Q: An arginine stands beside a histidine on a loop of the target, a glutathione peroxidase from Nitrobacteraceae, and an antibody Fv is modelled against it.

Target sequence: MSDELPDRLSTDPRSPYYDAKLLERDIGIRFKGVEKTNVEEYCVSEGWVRMSVGSAKDRHGNPVTMKFSGPVEPYFKS

Starting Fv: VH: EVQLQESGTELVKPGASVKISCKASGYNITDDPMHWVKQRPEQGLEWIGYIYPKSREIKYNEKFKVKATLTADQSSSTAYMQLNSLTSEDSAVYFCKREDLFDPEYDYWGQGTTLTVSS VL: DIELTQSPSSLSASLGGKVTITCKASQDVGIFLGWYQHKPGKGPRLLIHYSSYSVPGIPSRFRGSGSGRDYSFSISNLEGGDIATYYCLQTAYSDTFGGGTKLEIK

Folding the sequences together gives this model.
């Protein structure tokens, strides 16, 4: 089985891009060259990250997130 | 691709009822709230309510609480809005709209259903 | 019930110019305010969500700002394709649309 990071990965269990086994690995995200710790989802080929806004929640109780465009580099931490 | 296909143009008499449909494709309608919006050319947009099938939650604008009834059928992937006791004030274009909870910047609308209430 | 007071109700401006539309909420709606463009014969199009976040693919000349109860939306470098009616929408509670602003360009 290949042990590579996918083009798109989400931490939201409701997402089709969620992968619980892969998320047990220690994964880092650089966005525009800066490491980010609040990334909920990324897509390398489309060039974006989705980041949470603190602890804010919408009227349905879901976390508030925002999508930002730019170069994305996911990696396994050593 | 997400698509919302509404029922076609409706011509009805005052006092009747009508049921407008919104058939969803490209996603599971239980995952996201489905909204309904009334549009009249000179009165703008008015929110009617939403149905969220996953939580079984239905919310209405108080103005429409008696006028409209929202339902959904998961097996046919179709949301419905019934409008009762029709008057000329109900003549409008009615849109269904998907609230995408995972990608909220993507906002998907039906093509609109034109309702004409004519004596 | 939350009221949104949108001003002005109509605008006329020149190509290449800039316009600003305001929206005042009767209650604190936080970041939960969006801006829509609506052209005849089409469904509304979301331009700005969460007060200031541009929807992907929307030109940067569309901008939103504000929080709490007071919100602004601006369009710079106006083009003929910007002729439309613009609406604010609050989503903090039940949804409420503003009254709309018809934009004409000369």
């Amino acid at each position: 089985m290949s042990d590579e990071l996918p083009d798109r990965l989400s931490t939201d269990p409701r997402s089709p891009y969620y992968d619980a086994k892969l998320l047990e690995r220690d994964i880092g995200i650089r966005f525009k060259g800066v490491e980010k710790t609040n990334v909920e989802e990324y897509c390398v080929s489309e060039g974006w990250v989705r980041m949470s806004v603190g602890s804010a929640k919408d009227r349905h109780g879901n976390p508030v997130t925002m999508k930002f465009s730019g170069p994305v580099e996911p990696y396994f931490k050593s | 691709e997400v698509q919302l296909q509404e029922s076609g143009t409706e011509l009805v008499k005052p006092g009747a009822s009508v049921k407008i449909s919104c058939k969803a494709s490209g996603y599971n309608i239980t995952d996201d709230p489905m909204h309904w919006v009334k549009q009249r050319p000179e009165q703008g947009l008015e929110w009617i309510g939403y149905i969220y099938p996953k939580s079984r939650e239905i919310k209405y604008n108080e103005k429409f609480k008696v006028k409209a009834t929202l339902t959904a059928d998961q097996s046919s992937s179709t949301a419905y809005m019934q409008l009762n006791s029709l008057t000329s004030e109900d003549s409008a274009v009615y849109f269904c709209k998907r609230e995408d909870l995972f990608d909220p910047e993507y906002d998907y609308w039906g093509q609109g259903t034109t309702l004409t209430v004519s004596s | 019930d939350i009221e949104l007071t949108q001003s002005p109700s109509s605008l006329s401006a020149s190509l290449g110019g800039k316009v600003t539309i305001t929206c005042k909420a009767s209650q604190d709606v936080g970041i939960f305010l969006g801006w829509y463009q609506h052209k005849p014969g089409k469904g509304p199009r979301l331009l700005i969500h969460y007060s200031s976040y541009s929807v992907p693919g929307i030109p940067s000349r569309f901008r939103g700002s504000g929080s709490g109860r007071d919100y602004s939306f601006s369009i710079s470098n106006l083009e003929g394709g910007d002729i439309a009616t613009y609406y604010c929408l609050q989503t903090a509670y039940s949804d409420t649309f503003g009254g709309g602003t018809k934009l004409e360009i000369k």

How should I read the results?

A: All structures and binding effects here come from computation, not laboratory measurement. H: and L: mark the antibody's heavy and light chains, target residues have no prefix, and numbering is sequential along each chain.

Q: In CDR-H3, H:E99 forms a salt bridge with R59 and a hydrogen bond to H60. What does H:E99M do?

A: It is predicted to weaken binding sharply, and no reliable pose emerges. Methionine has no charge to pair with arginine, a likely cause.

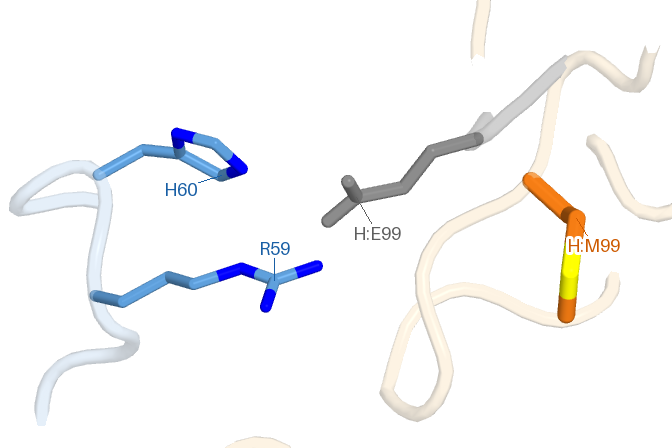
H:E99M near R59 and H60, overlaid on the earlier pose, with the old side chain gray, the new one orange and target residues blue. Each close-up shows one of several predicted models, with close polar atoms joined by dashes; some don't hold up in repeat predictions, and the text doesn't count them.

Q: L:T91 in CDR-L3 only grazes R59. What about L:T91S?

A: This mutation is expected to reduce affinity, and the pose becomes uncertain. So faint a contact does not explain the loss.

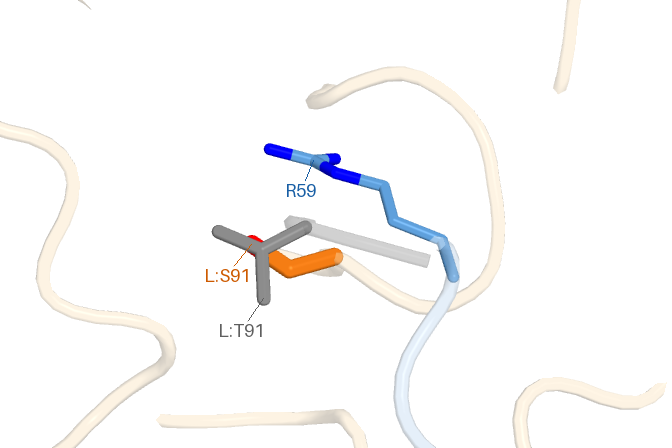
L:T91S beside R59.

Q: L:D95, in the same loop, also forms a salt bridge with R59. How does L:D95Q fare?

A: It is predicted to impair binding severely, with no dependable pose. Glutamine can hydrogen-bond but is neutral, suggesting that the charge matters.

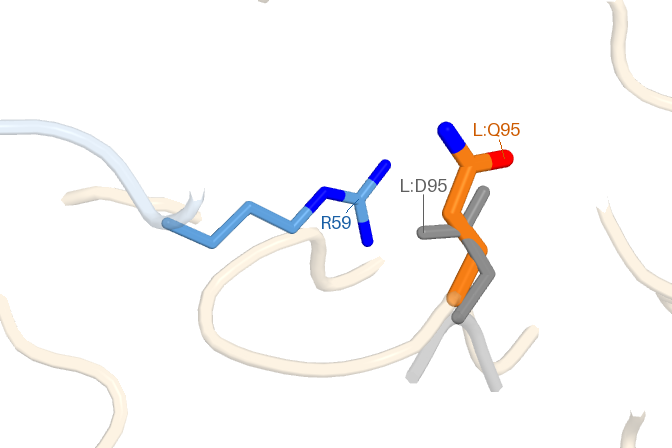
L:D95Q near R59, overlaid on the earlier pose.

Q: And L:D95Y, replacing that aspartate with an aromatic ring?

A: That too is predicted to diminish binding greatly. The pose is unresolved, and any stacking against arginine apparently cannot replace the ion pair.

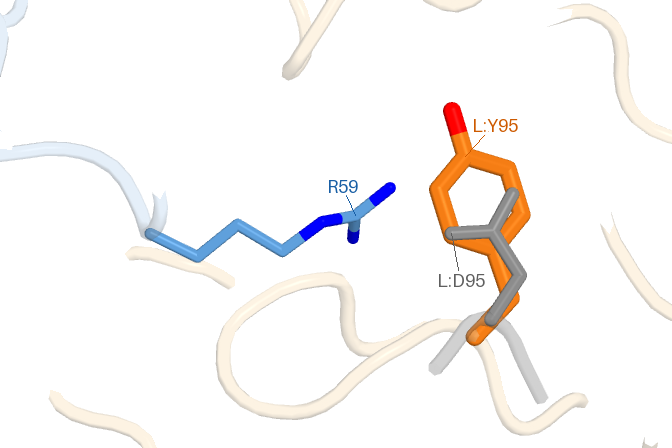
L:D95Y beside R59.

Q: H:Y50 in CDR-H2 rests against H60. What happens with H:Y50F?

A: Predicted binding is essentially unchanged. Phenylalanine still meets H60, so the hydroxyl seems dispensable, although H:E105 loses its salt bridge to K67. The starting design remains the running best.

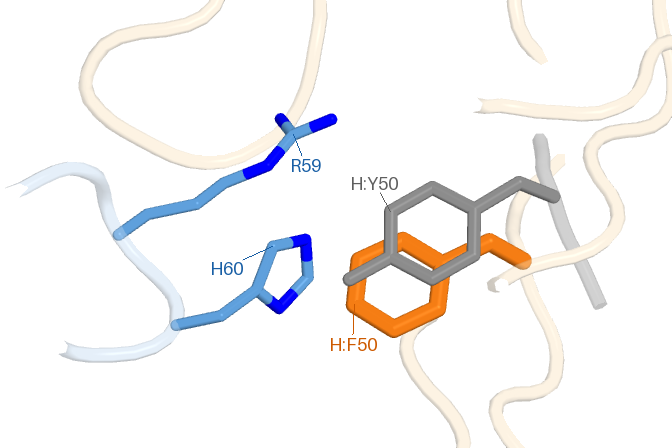
H:Y50F with R59 and H60.

Q: In CDR-H3, H:F102 lies against D12 and R14, and H:P104 brushes R50. H:D103 pairs with R50 near the like-charged E41, while H:E105 pairs with R50 and K67. What of H:F102Q/H:D103V/H:P104Y/H:E105Y?

A: This candidate is predicted to weaken binding and yields no trustworthy pose. Removing two acids from a basic patch may contribute, but no mutation is isolated.

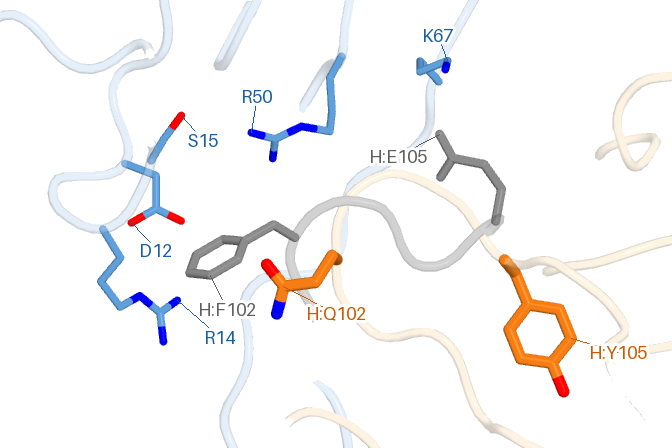
H:F102Q and H:E105Y with D12, R14, S15, R50 and K67.

Q: Back at the aspartate paired with R59, what does L:D95W do?

A: It is expected to reduce affinity steeply, leaving the pose undetermined. Glutamine, tyrosine and tryptophan all lack the negative charge, the simplest shared explanation.

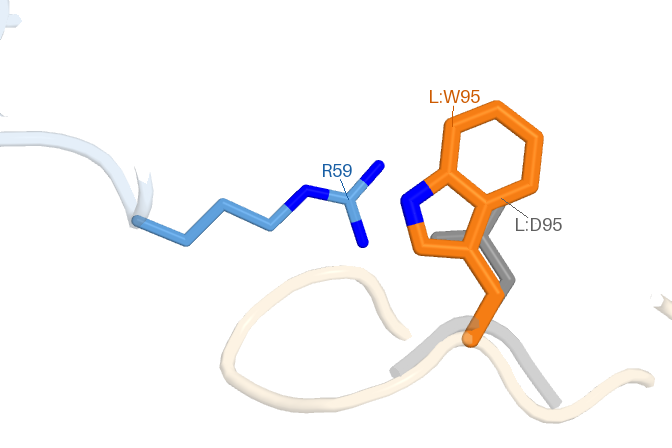
L:D95W near R59, overlaid on the earlier pose.

Q: H:H35 skims R59, while H:Y50 and H:L101 flank H60. L:Y53 in CDR-L2 lies on M66 and K67 and hydrogen-bonds to the K67 backbone. How about H:H35N/H:Y50H/H:L101V/L:Y53F?

A: The set is predicted to impair binding badly, with no credible pose. Smaller side chains may loosen the packing around H60, and phenylalanine lacks the hydrogen-bonding hydroxyl, but these effects cannot be separated.

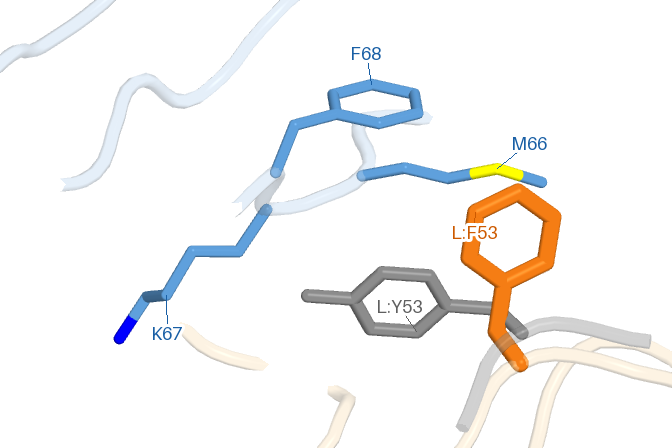
L:Y53F with M66, K67 and F68.

Q: H:Y106 in CDR-H3 hydrogen-bonds to K67. What follows from H:Y106D?

A: It is predicted to improve binding and becomes the running best. The aspartate makes no lasting target contact, but in CDR-H1, H:D31 gains packing and a backbone hydrogen bond with R14, and H:D32 gains a salt bridge to it. Extra negative charge may suit this basic surface, or the benefit may be indirect.

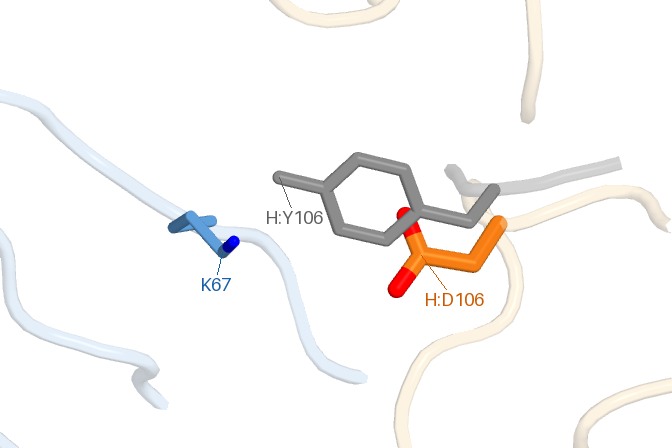
H:Y106D near K67.

Q: With H:Y106D carried forward, what about L:Y50L in CDR-L2, where the tyrosine covers V64 and M66?

A: The mutation is predicted to diminish binding. Leucine touches the same residues, so local contacts offer little explanation, though the CDR-H1 contacts with R14 disappear.

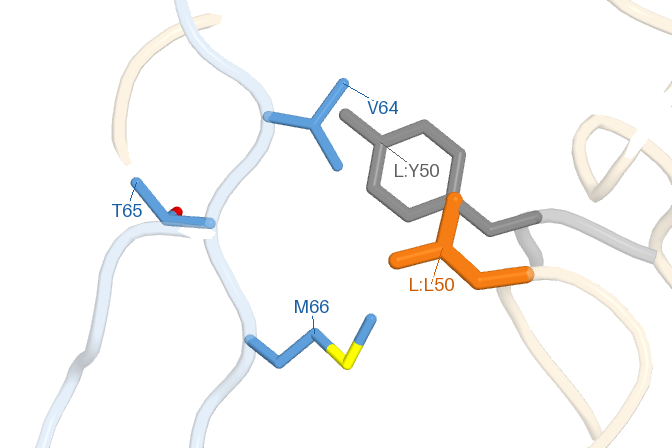
L:Y50L with V64, T65 and M66.

Q: H:Y52, L:I31 and L:T91 lightly touch H60, V64 and R59, respectively, and H:D103 pairs with R50. How does H:Y52W/H:D103E/L:I31L/L:T91Y compare?

A: It is expected to leave affinity about the same, so the running best stands. Tryptophan packs against H60, while glutamate trades R50 for R8 and stays near E41. Leucine grazes A56 and V64, and tyrosine grazes R59. Gains and losses may cancel.

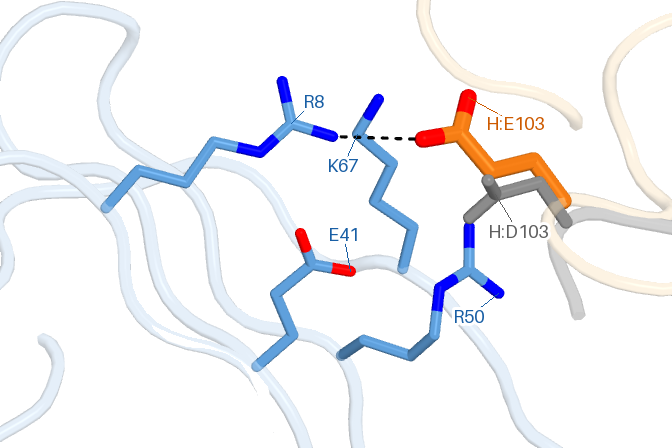
H:D103E with R8, E41, R50 and K67.

Q: H:E105 bridges to both R50 and K67. What does H:E105Q do?

A: It is predicted to weaken binding. Glutamine packs against K67 and hydrogen-bonds to its backbone, while H:D103 and H:D106 take up salt bridges to that lysine. The CDR-H1 contacts with R14 vanish. The rearrangement probably cannot make up for the missing charge.

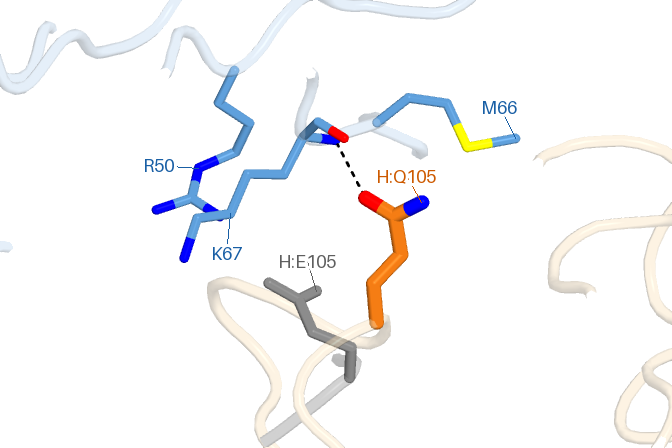
H:E105Q with R50, M66 and K67.

Q: What if H:E99, the partner of R59 and H60, undergoes H:E99Y?

A: This is predicted to impair binding drastically, and the pose is unreliable. As with methionine, losing the carboxylate is the likely reason.

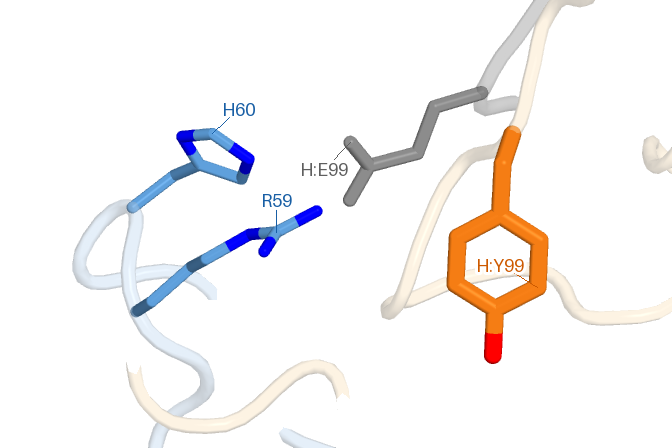
H:E99Y near R59 and H60, overlaid on the earlier pose.

Q: Consider H:D32G/H:E99D/L:I31L/L:Y50I. The two original acids pair with R14 and R59, respectively, L:I31 brushes V64, and L:Y50 covers V64 and M66. What is the result?

A: Together they are expected to reduce affinity greatly, with no settled pose. Aspartate may be too short to reach R59, but the other mutations could equally be responsible.

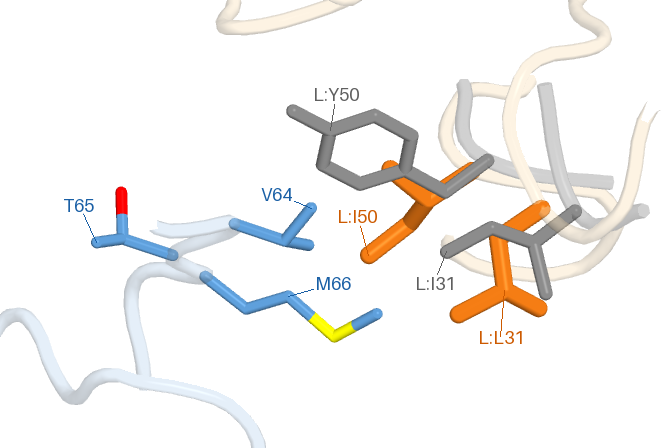
L:Y50I and L:I31L near V64, T65 and M66, overlaid on the earlier pose.

Q: In the running best, H:F102 sits against D12, E41 and R50. How about H:F102L?

A: It is predicted to strengthen binding, making this the new running best. Leucine nestles against D12, R14 and S15, and its backbone hydrogen-bonds to R50. L:P56 gains contact with K67, while the CDR-H1 contacts with R14 are lost. The smaller side chain may let the loop settle better.

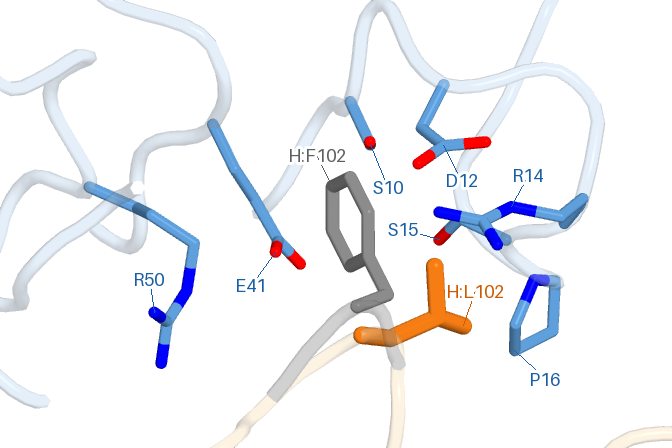
H:F102L with D12, R14, S15, E41 and R50.

Q: H:Y52 grazes H60, H:D103 pairs with R50, H:E105 pairs with R50 and K67, and L:Y53 now just lies on M66. What does H:Y52N/H:D103T/H:E105D/L:Y53L do?

A: It is predicted to diminish binding substantially. Asparagine loses touch with the target, and threonine meets R50 without a salt bridge. H:D105 keeps R50 and touches M66, leaving K67 to H:D106. Leucine contacts V53 and M66, and L:H49 also reaches M66. Weaker charge pairing with R50 is one possible cause.

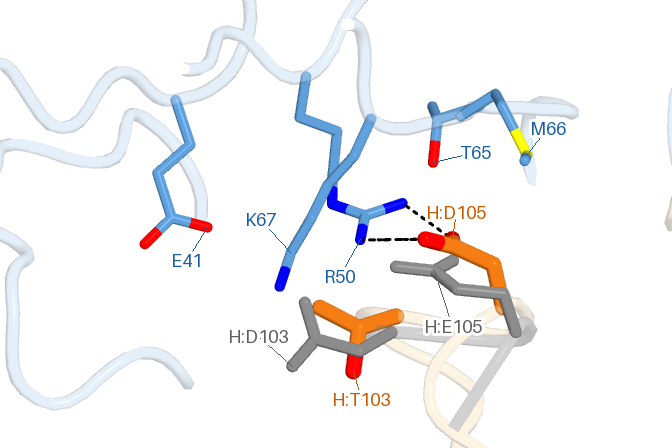
H:E105D and H:D103T with E41, R50, T65, M66 and K67.

Q: L:Y50 now rests on V64 and L:Y53 on M66. L:T91 skims R59, and the L:Y93 backbone hydrogen-bonds to it. What about L:Y50L/L:Y53H/L:T91F/L:Y93T?

A: This candidate is predicted to boost binding and becomes the running best. Leucine covers V64 and M66, while histidine meets M66 and F68 and hydrogen-bonds to the K67 backbone. The R59 contacts persist. H:D103 packs less on R50 but moves clear of E41 and gains a salt bridge to K67, whose backbone now also bonds to H:E105.

Better pairing along this strand may explain the gain, though no single mutation earns the credit. L:Y50L alone was unfavorable in an earlier background, so context may matter.

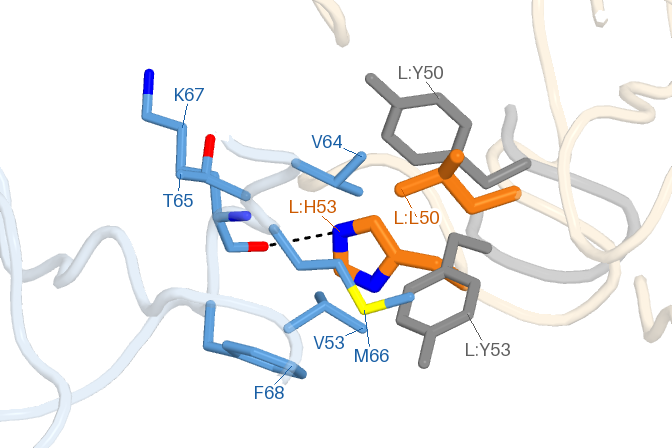
L:Y53H and L:Y50L with V53, V64, T65, M66, K67 and F68.

Q: Which design comes out best overall?

A: That one, carrying H:F102L/H:Y106D/L:Y50L/L:Y53H/L:T91F/L:Y93T. It is predicted to improve binding greatly over the start, and its interface is modelled with confidence.

Final Fv: VH: EVQLQESGTELVKPGASVKISCKASGYNITDDPMHWVKQRPEQGLEWIGYIYPKSREIKYNEKFKVKATLTADQSSSTAYMQLNSLTSEDSAVYFCKREDLLDPEDDYWGQGTTLTVSS VL: DIELTQSPSSLSASLGGKVTITCKASQDVGIFLGWYQHKPGKGPRLLIHLSSHSVPGIPSRFRGSGSGRDYSFSISNLEGGDIATYYCLQFATSDTFGGGTKLEIK

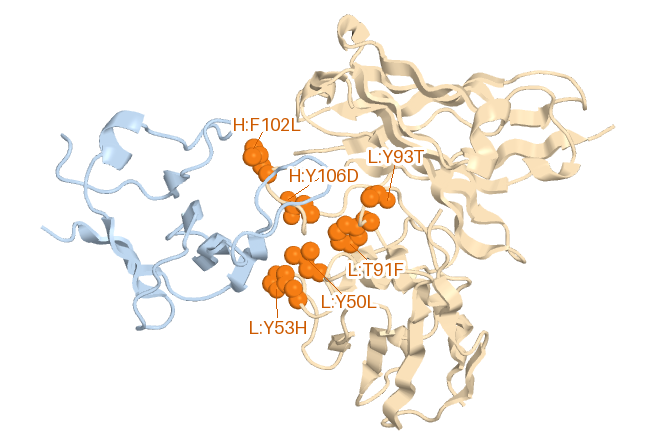
The whole final complex, with the target pale blue, the binder pale orange and side chains that differ from the start as orange spheres.

Q: What does this target want from a binder?

A: The predictions favor acids facing its basic residues: H:E99 and L:D95 for R59, and H:D103 and H:E105 for R50 and K67. They also prefer aspartate to tyrosine at H:106, despite its lack of steady contact.

Around those charges, the favored design places an aromatic ring at H:50 and leucine at H:101 against H60, and leucine at H:102 against D12 and R14. L:F32 and L:L50 give V64 nonpolar cover, and L:H53 combines packing on M66 and F68 with a hydrogen bond to the K67 backbone. L:93 holds R59 through its backbone, with either tyrosine or threonine.

Above all, the predictions argue against neutral replacements at H:99 and L:95. They also disfavor glutamine at H:105 and serine at L:91.